# Substitutions in a minibinder against a Bacillota sigma factor

The surface covered by the binder had two parts: a helical stretch rich in lysine and arginine, and a largely hydrophobic patch near the C-terminus. It belonged to a sigma factor from Bacillota, possibly a single domain of that protein.

Target sequence: MENLEKELATDDLFVKVEGMFYHYENLKKEITYIDEEIEFIEQDYLGCGSIEYSERVQTSTNISSSIEREIIQKQKQIEFLEKEKRKKERDLKRIERAKANFNREEEEMFKIRYLLKIKDWKVYGDKMNVGKDTYYSIRDNMIYKSMSTMYPFYNFKNTAMEGILNF

Starting 69-residue binder: PNFKGIDVSSLSEDELIDLLEDLAKAFGGVTAEDIMDFLFDKFDLTTEEEVLNDPEAREMVQQMVKALQ

Predicted starting complex, target first:
């Protein structure tokens, strides 16, 4: 069964890479949103400190323990968000590596199909003077090339690693 | 490099980094960073320190070592 899952993983990588191209601009926005959320938590953290300072006047032992728990909770929130940001930044870096290897035909495909989200092959075909079969050949070859650039370890030639790599 | 007898679970962080470089050379066509990126994805990790100290990631590296023996 590992061999069947291995073959399906190759098809899954094609779909994953094309999906990453479709969501390229959203990925950039999501990173910005995470930065804004971290900043908000940090500002609320300062405000929470002010609230806890008022409670400290009433019962100093309880206020100190409450402040410590709040600081730990906010730190964990920030750590989670920074982890999510690092995952997205790695994916963005992968896409940028693939884009650096695009020729002119592939750059235009990326722009029309994935940035502008125009799937009608005729739009690209009219601009680039190519037919339908050539359009899909360019798209497919672009994705296959990108799979190798974005996930080089997955396209490894060493057969000793084949069973390991399909996870 | 000789991979026989390596116990990945007992390596220091620096020794594991050196091992990843040796594995990349033995596999050919990939870098240690490429192996690290695979481990990041496989085990939902985001920093080098996390990978170097994750028991499941170390076990996967042990399997890579065994595959090359």
């Amino acid at each position: 069964m590992e061999n069947l899952e291995k073959e399906l993983a190759t098809d899954d990588l094609f779909v994953k890479v094309e999906g990453m191209f479709y969501h390229y601009e959203n990925l950039k926005k999501e990173i910005t949103y995470i930065d804004e959320e971290i900043e908000f938590i940090e500002q609320d953290y300062l405000g929470c400190g002010s609230i806890e300072y008022s409670e400290r006047v009433q019962t100093s032992t309880n206020i100190s323990s409450s402040i410590e728990r709040e600081i730990i909770q906010k730190q964990k929130q920030i750590e989670f968000l920074e982890k999510e940001k690092r995952k997205k930044e790695r994916d963005l870096k992968r896409i940028e590596r693939a884009k650096a290897n695009f020729n002119r035909e592939e750059e235009e495909m990326f722009k029309i199909r994935y940035l502008l989200k125009i799937k009608d092959w005729k739009v690209y075909g009219d601009k680039m003077n190519v037919g339908k079969d050539t359009y899909y050949s360019i798209r497919d070859n672009m994705i296959y090339k990108s799979m190798s650039t974005m996930y080089p370890f997955y396209n490894f030639k060493n057969t000793a690693m084949e069973g390991i790599l399909n996870f | 490099p000789n991979f026989k007898g390596i116990d990945v679970s007992s390596l220091s962080e620096d020794e594991l980094i050196d091992l990843l470089e040796d594995l990349a050379k033995a596999f050919g066509g990939v870098t240690a960073e490429d192996i690290m990126d695979f481990l990041f994805d496989k085990f939902d990790l985001t920093t080098e320190e996390e990978v170097l100290n994750d028991p499941e990631a170390r076990e996967m590296v042990q399997q890579m070592v065994k595959a090359l023996q």

All structures and effects on binding described here were computed, and none was measured. Each mutant was built from and compared with the reference, the best design up to that point.

In the starting model, the binder's Phe27, Val30, Ile35, Phe38 and Met64 gathered around the target's Phe153. The binder's Asp41, Asp44 and Thr46 faced the basic stretch, between the target's Lys83 and Arg94.

## D34E/F38N/F40Y/K42N

Under D34E/F38N/F40Y/K42N, predicted affinity fell sharply. No reliable complex emerged, so the new contacts were unknown. The binder's Phe38 had rested on the target's Phe153 and Tyr154, and a small polar asparagine would plausibly cover those rings poorly, though any of the four substitutions could have contributed.

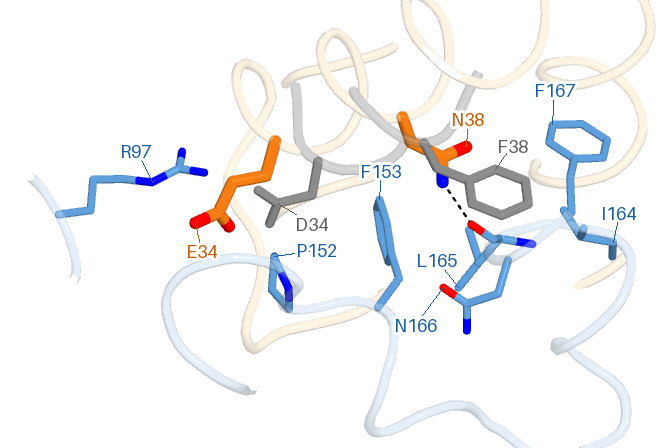
F38N and D34E near the target's Pro152, Phe153 and Phe167, with old side chains gray, new ones orange and target residues blue. The close-ups each come from a single predicted structure, whose polar contacts are dashed; a bond that most other predictions lack is treated as absent in the text.

## D34V/K42I/D44E/T47Y

Relative to the reference, D34V/K42I/D44E/T47Y probably bound far worse, and its placement was uncertain. The binder's Asp44 had formed a salt bridge with the target's Lys87 and a backbone hydrogen bond to Lys83. Glutamate keeps the charge but reaches farther, which may have disturbed that arrangement; its effect was not isolated.

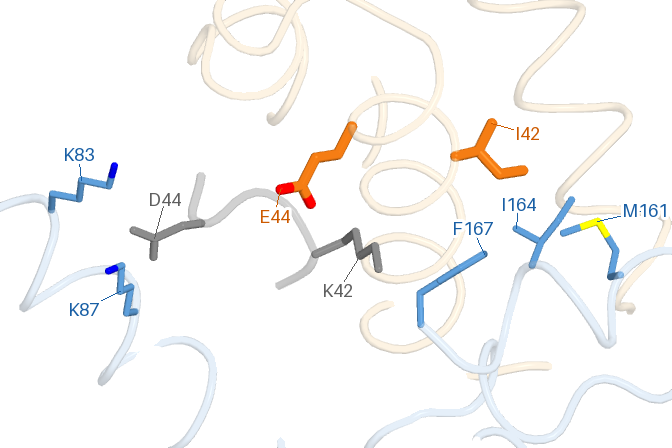
K42I and D44E, laid onto the earlier design's pose, near the target's Lys83, Lys87 and Phe167.

## S9D

With S9D, the binder was predicted to engage the target much as before. Neither serine nor aspartate made lasting contact from this binder loop, consistent with the neutral result. The starting design remained the reference.

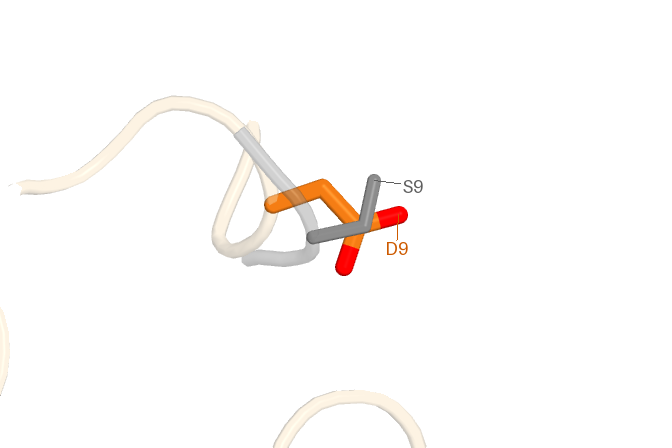
S9D, with no target residue close enough to be drawn.

## F27R/D37N/L45I/M64Y

For F27R/D37N/L45I/M64Y, the computed binding verdict was strongly unfavorable. The binder's Phe27 and Met64 had both leaned on the target's Phe153 and Met161, while Asp37 and Leu45 only grazed the basic helix. Placing arginine's charge among hydrophobic side chains was a likely cost, but no dependable pose was available to check this.

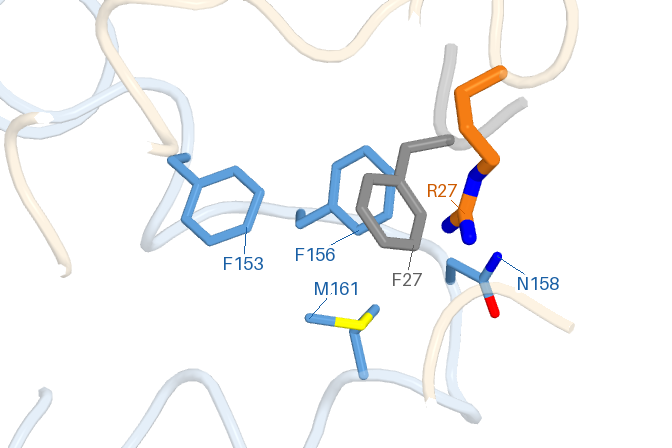
F27R, laid onto the earlier design's pose, near the target's Phe153, Phe156 and Met161.

## F40M/K42R

F40M/K42R seemed to favor complex formation in the model, and became the reference. The binder's Met40 lay against the target's Arg90, as phenylalanine had, while Arg42 gave up lysine's contact with the target's Phe167. The binder's Asp44 gained a salt bridge to the target's Lys83, which may have helped, although neither substitution could be credited alone.

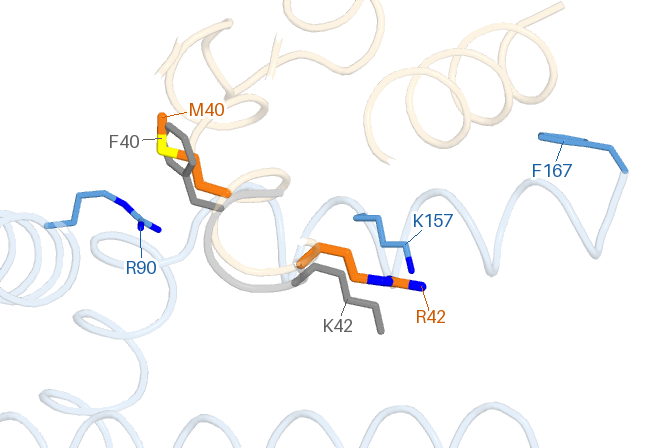
K42R and F40M near the target's Arg90, Lys157 and Phe167.

## D44E/T46L

D44E/T46L was predicted to impair binding severely, and yielded no trustworthy pose. The binder's Asp44 had paired with the target's Lys83 and Lys87, and its Thr46 had hydrogen-bonded to the target's Arg86. Leucine has no hydroxyl and both replacements are larger, so this loop may have lost its fit.

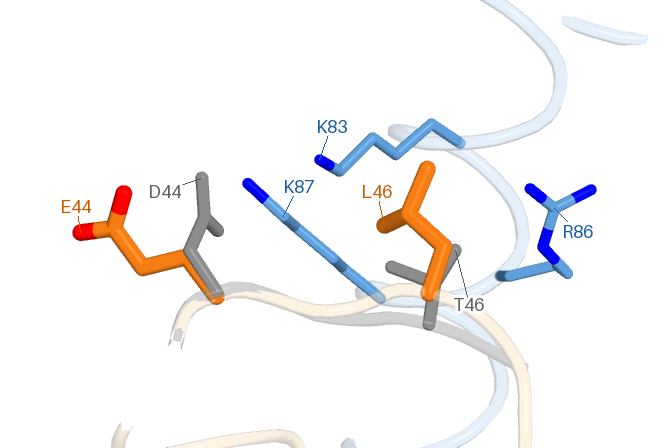
T46L and D44E, laid onto the earlier design's pose, near the target's Lys83, Arg86 and Lys87.

## D34M/D44E

Under D34M/D44E, modelled affinity dropped steeply. The binder's Met34 kept contact with the target's Pro152 and reached Arg97, but its Glu44 lost both salt bridges and the backbone hydrogen bond. New contacts elsewhere evidently did not compensate. This suggested that the right charge at position 44 was insufficient without the right length.

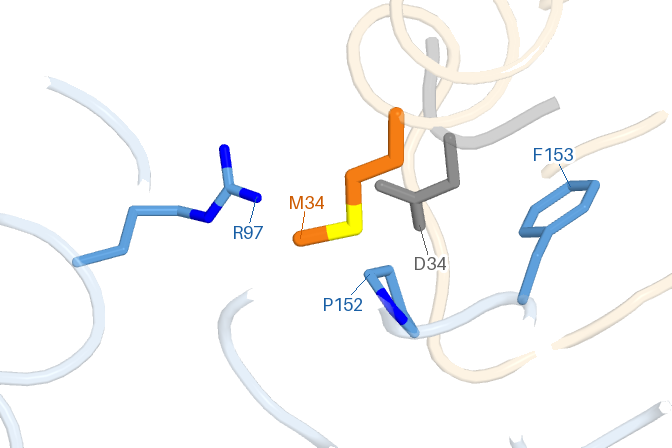
D34M near the target's Arg97, Pro152 and Phe153.

## Q63K

Relative to the reference, Q63K was expected to bind better, and it was carried forward. The binder's Gln63 had made no persistent contact, and lysine only brushed the target's Ile164 and Asn166. However, the binder's Arg42 gained a hydrogen bond to the backbone of that asparagine, so the benefit may have been indirect.

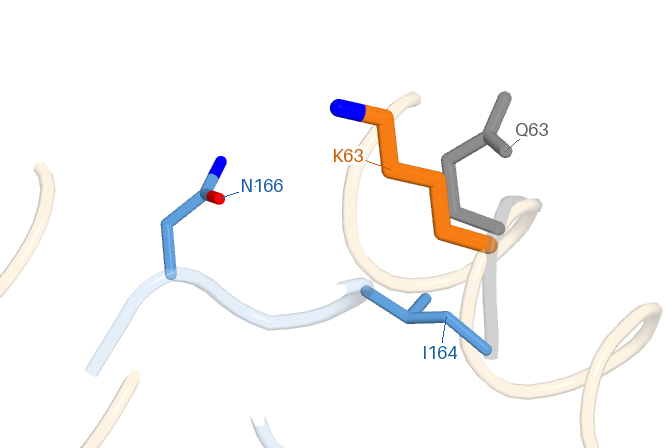
Q63K near the target's Ile164 and Asn166.

## I35L

Carrying I35L, the binder was predicted to bind about as readily as before. Leucine, an isomer of isoleucine, sat against the same target ring, Phe153. The binder's Asp34 gained a salt bridge to the target's Arg97 while its Met64 lost hydrophobic contacts, changes that perhaps offset each other. The reference was unchanged.

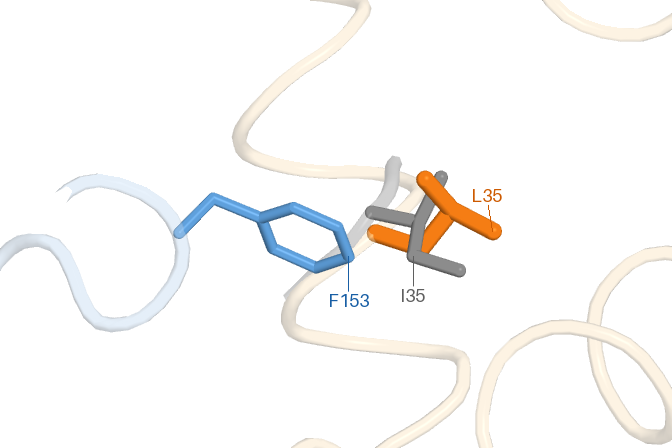
I35L beside the target's Phe153.

## V30D/D44A

The computed verdict on V30D/D44A was heavily unfavorable, with no credible docked arrangement. The binder's Val30 had nestled against the target's Pro152, Phe153 and Phe156, an awkward setting for a carboxylate. Alanine at binder position 44 meanwhile could not form salt bridges. Either part of the interface could have suffered.

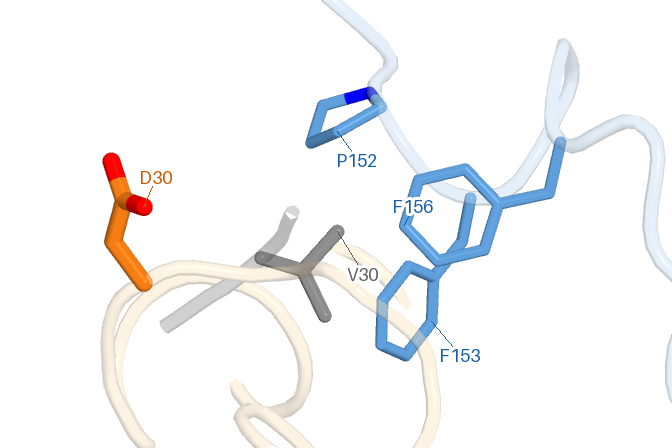
V30D near the target's Pro152, Phe153 and Phe156.

## V30T

V30T appeared to disfavor complex formation in the prediction. Threonine nearly matches valine in shape, but swaps a methyl for a hydroxyl. It merely skimmed the target's Phe153 and lost Pro152 and Phe156, suggesting that this site preferred a nonpolar side chain. The hydrogen bond from the binder's Arg42 also disappeared.

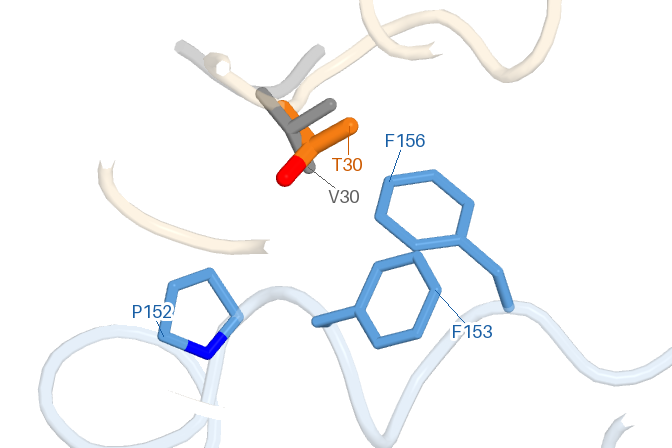
V30T near the target's Pro152, Phe153 and Phe156.

## R42K

R42K made little predicted difference to binding and was not kept. Lysine preserved the hydrogen bond to the backbone of the target's Asn166 and also packed against that residue. Both long, basic side chains can donate to a backbone carbonyl, which probably made them interchangeable here.

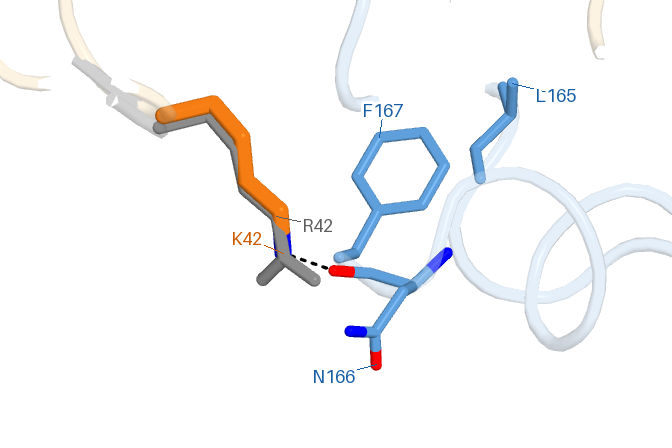
R42K near the target's Leu165, Asn166 and Phe167.

## V30P

Under V30P, computed affinity moved downward. Proline still touched the target's Phe153 and Phe156 but no longer Pro152, and the binder's Arg42 again lost its hydrogen bond. Being nonpolar was apparently not enough: proline's ring may have fitted poorly or constrained the binder's loop.

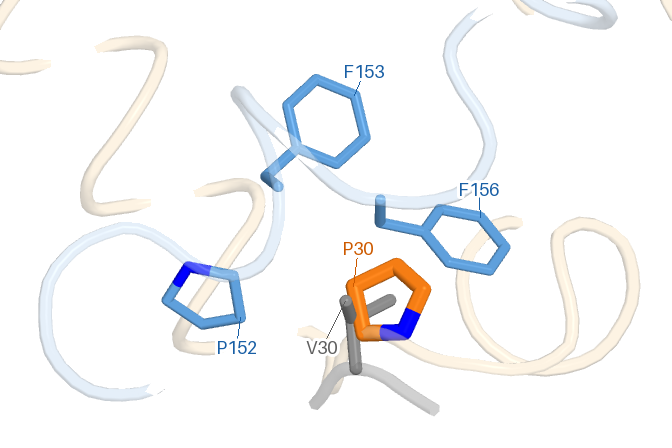
V30P near the target's Pro152, Phe153 and Phe156.

## S9D/I35L/D37N/R42K

S9D/I35L/D37N/R42K was predicted to bind better than the reference and replaced it. The binder's Asn37 packed against the target's Arg90, where aspartate had made a salt bridge and a backbone hydrogen bond. The binder's Lys42 bonded to the backbone of both Leu165 and Asn166 of the target, and its Asp34 gained contacts with Arg97 and Phe153.

S9D, I35L and R42K had each looked neutral alone. D37N was never tested singly, so the gain could have come from it or from the combination.

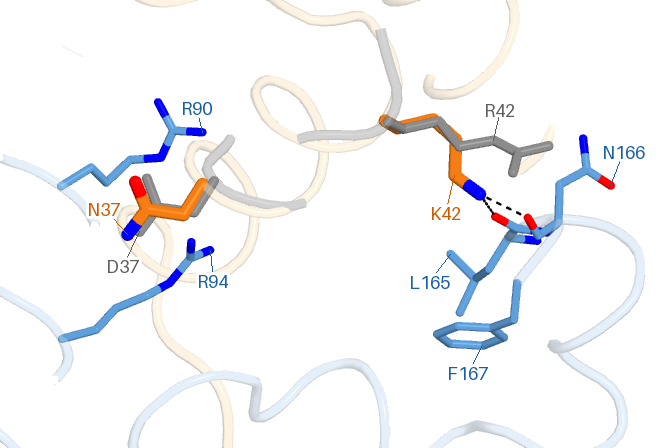
R42K and D37N near the target's Arg90, Arg94, Leu165 and Asn166.

## L35W

With L35W, the binder was expected to bind less readily. Tryptophan kept contact with the target's Phe153 and added Leu165, but the binder's Lys42 lost its hydrogen bond to that leucine's backbone. The bulky ring may have nudged the target's tail, so extra contact did not mean a better fit.

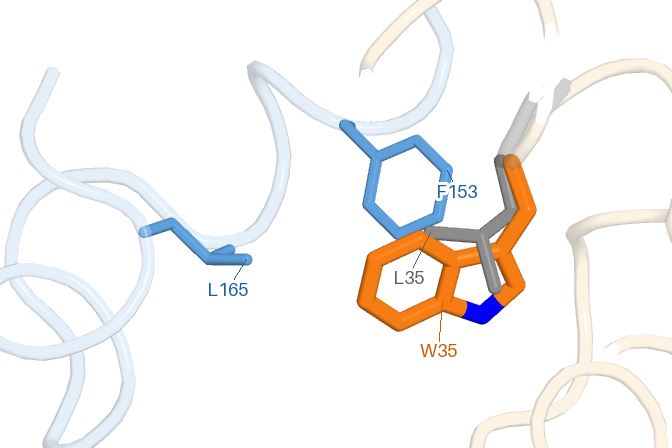
L35W near the target's Phe153 and Leu165.

## V30L/L35F/M40W/D44Q

For V30L/L35F/M40W/D44Q, the predicted verdict was decidedly unfavorable. The three enlarged hydrophobic residues kept their target partners, but the binder's Gln44 hardly reached the target's Lys83 and made no salt bridges. Losing the charge was a plausible cause. Crowding may have contributed too, since the binder's Asp34, Phe38 and Lys42 also lost contacts.

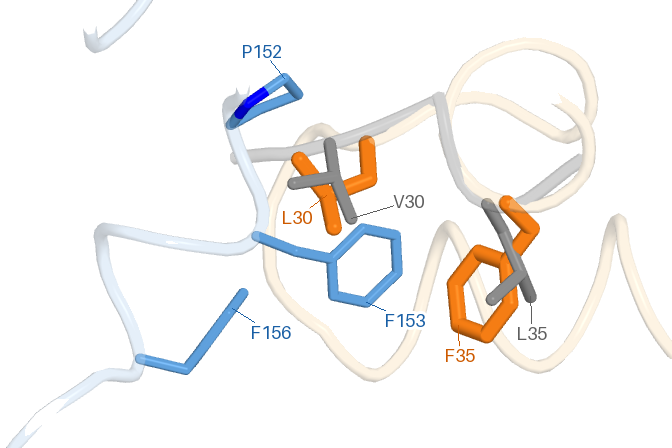
V30L and L35F near the target's Pro152, Phe153 and Phe156.

## F27I/T46I

In the model, F27I/T46I seemed to disfavor complex formation strongly. The binder's Ile27 no longer reached the target's Phe153, and its Ile46, lacking a hydroxyl, let go of Arg86. Backbone hydrogen bonds involving the binder's Lys42 and Asp44 also vanished. Both parts of the interface lost contacts, so the blame could not be divided.

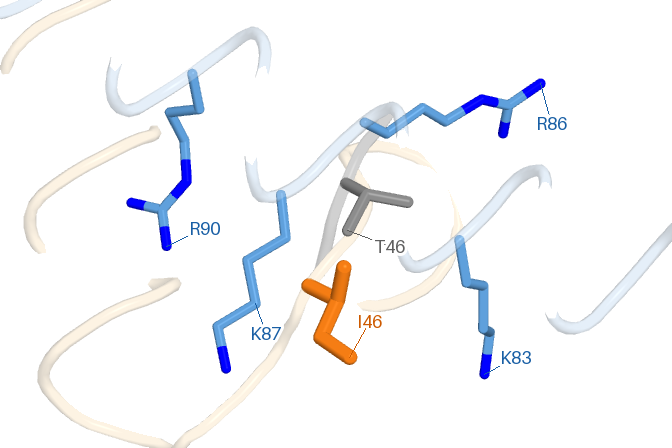
T46I near the target's Lys83, Arg86, Lys87 and Arg90.

## D22E/A32F/N37D/M40F

D22E/A32F/N37D/M40F probably left binding about the same and was not adopted. Binder positions 22 and 32 stayed clear of the target. The restored Asp37 regained its salt bridge to the target's Arg90, and Phe40 packed there as methionine had. This cautioned against crediting either Asn37 or Met40 alone for the earlier gains.

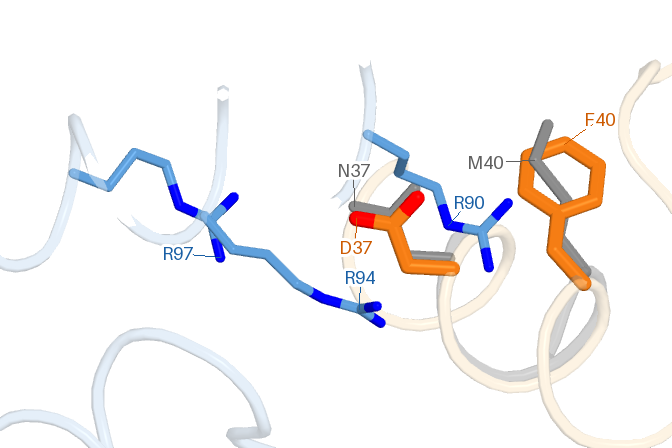
N37D and M40F near the target's Arg90, Arg94 and Arg97.

## The resulting design

The best design carried S9D/I35L/D37N/F40M/Q63K, with position 42 back at its original lysine. It was predicted to bind far better than the starting binder, through a confidently modelled interface.

Final sequence: PNFKGIDVDSLSEDELIDLLEDLAKAFGGVTAEDLMNFLMDKFDLTTEEEVLNDPEAREMVQKMVKALQ

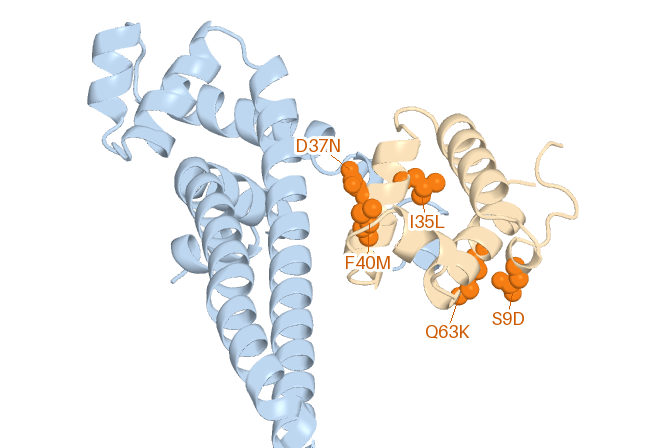
The whole final complex, with the target pale blue, the binder pale orange and side chains that differ from the start as orange spheres.

## What this target wanted from a binder

Around the target's Phe153, the predictions favored closely fitting nonpolar side chains: the binder's Phe27, Val30 and Phe38, with leucine or isoleucine at 35. Single substitutions argued against threonine or proline at 30 and tryptophan at 35. The case for the two phenylalanines rested on their contacts and on combined mutants.

Along the target's basic helix, the predictions favored keeping the binder's Asp44 against Lys83 and Lys87, and its Thr46 against Arg86. Every mutant replacing either fared far worse, even with glutamate at 44, although all carried other substitutions. The binder's Asp41, never varied, paired with the target's Arg90 and Arg94, while its Glu33 and Asp34 paired with Lys93 and Arg97. Binder positions 37 and 40 appeared more forgiving.

At the target's tail, the models favored lysine or arginine at binder position 42, donating to the backbone, and lysine over glutamine at 63. Overall, they favored avoiding polarity or excess bulk in the hydrophobic patch, and leaving the short polar side chains of the Asp44 loop intact.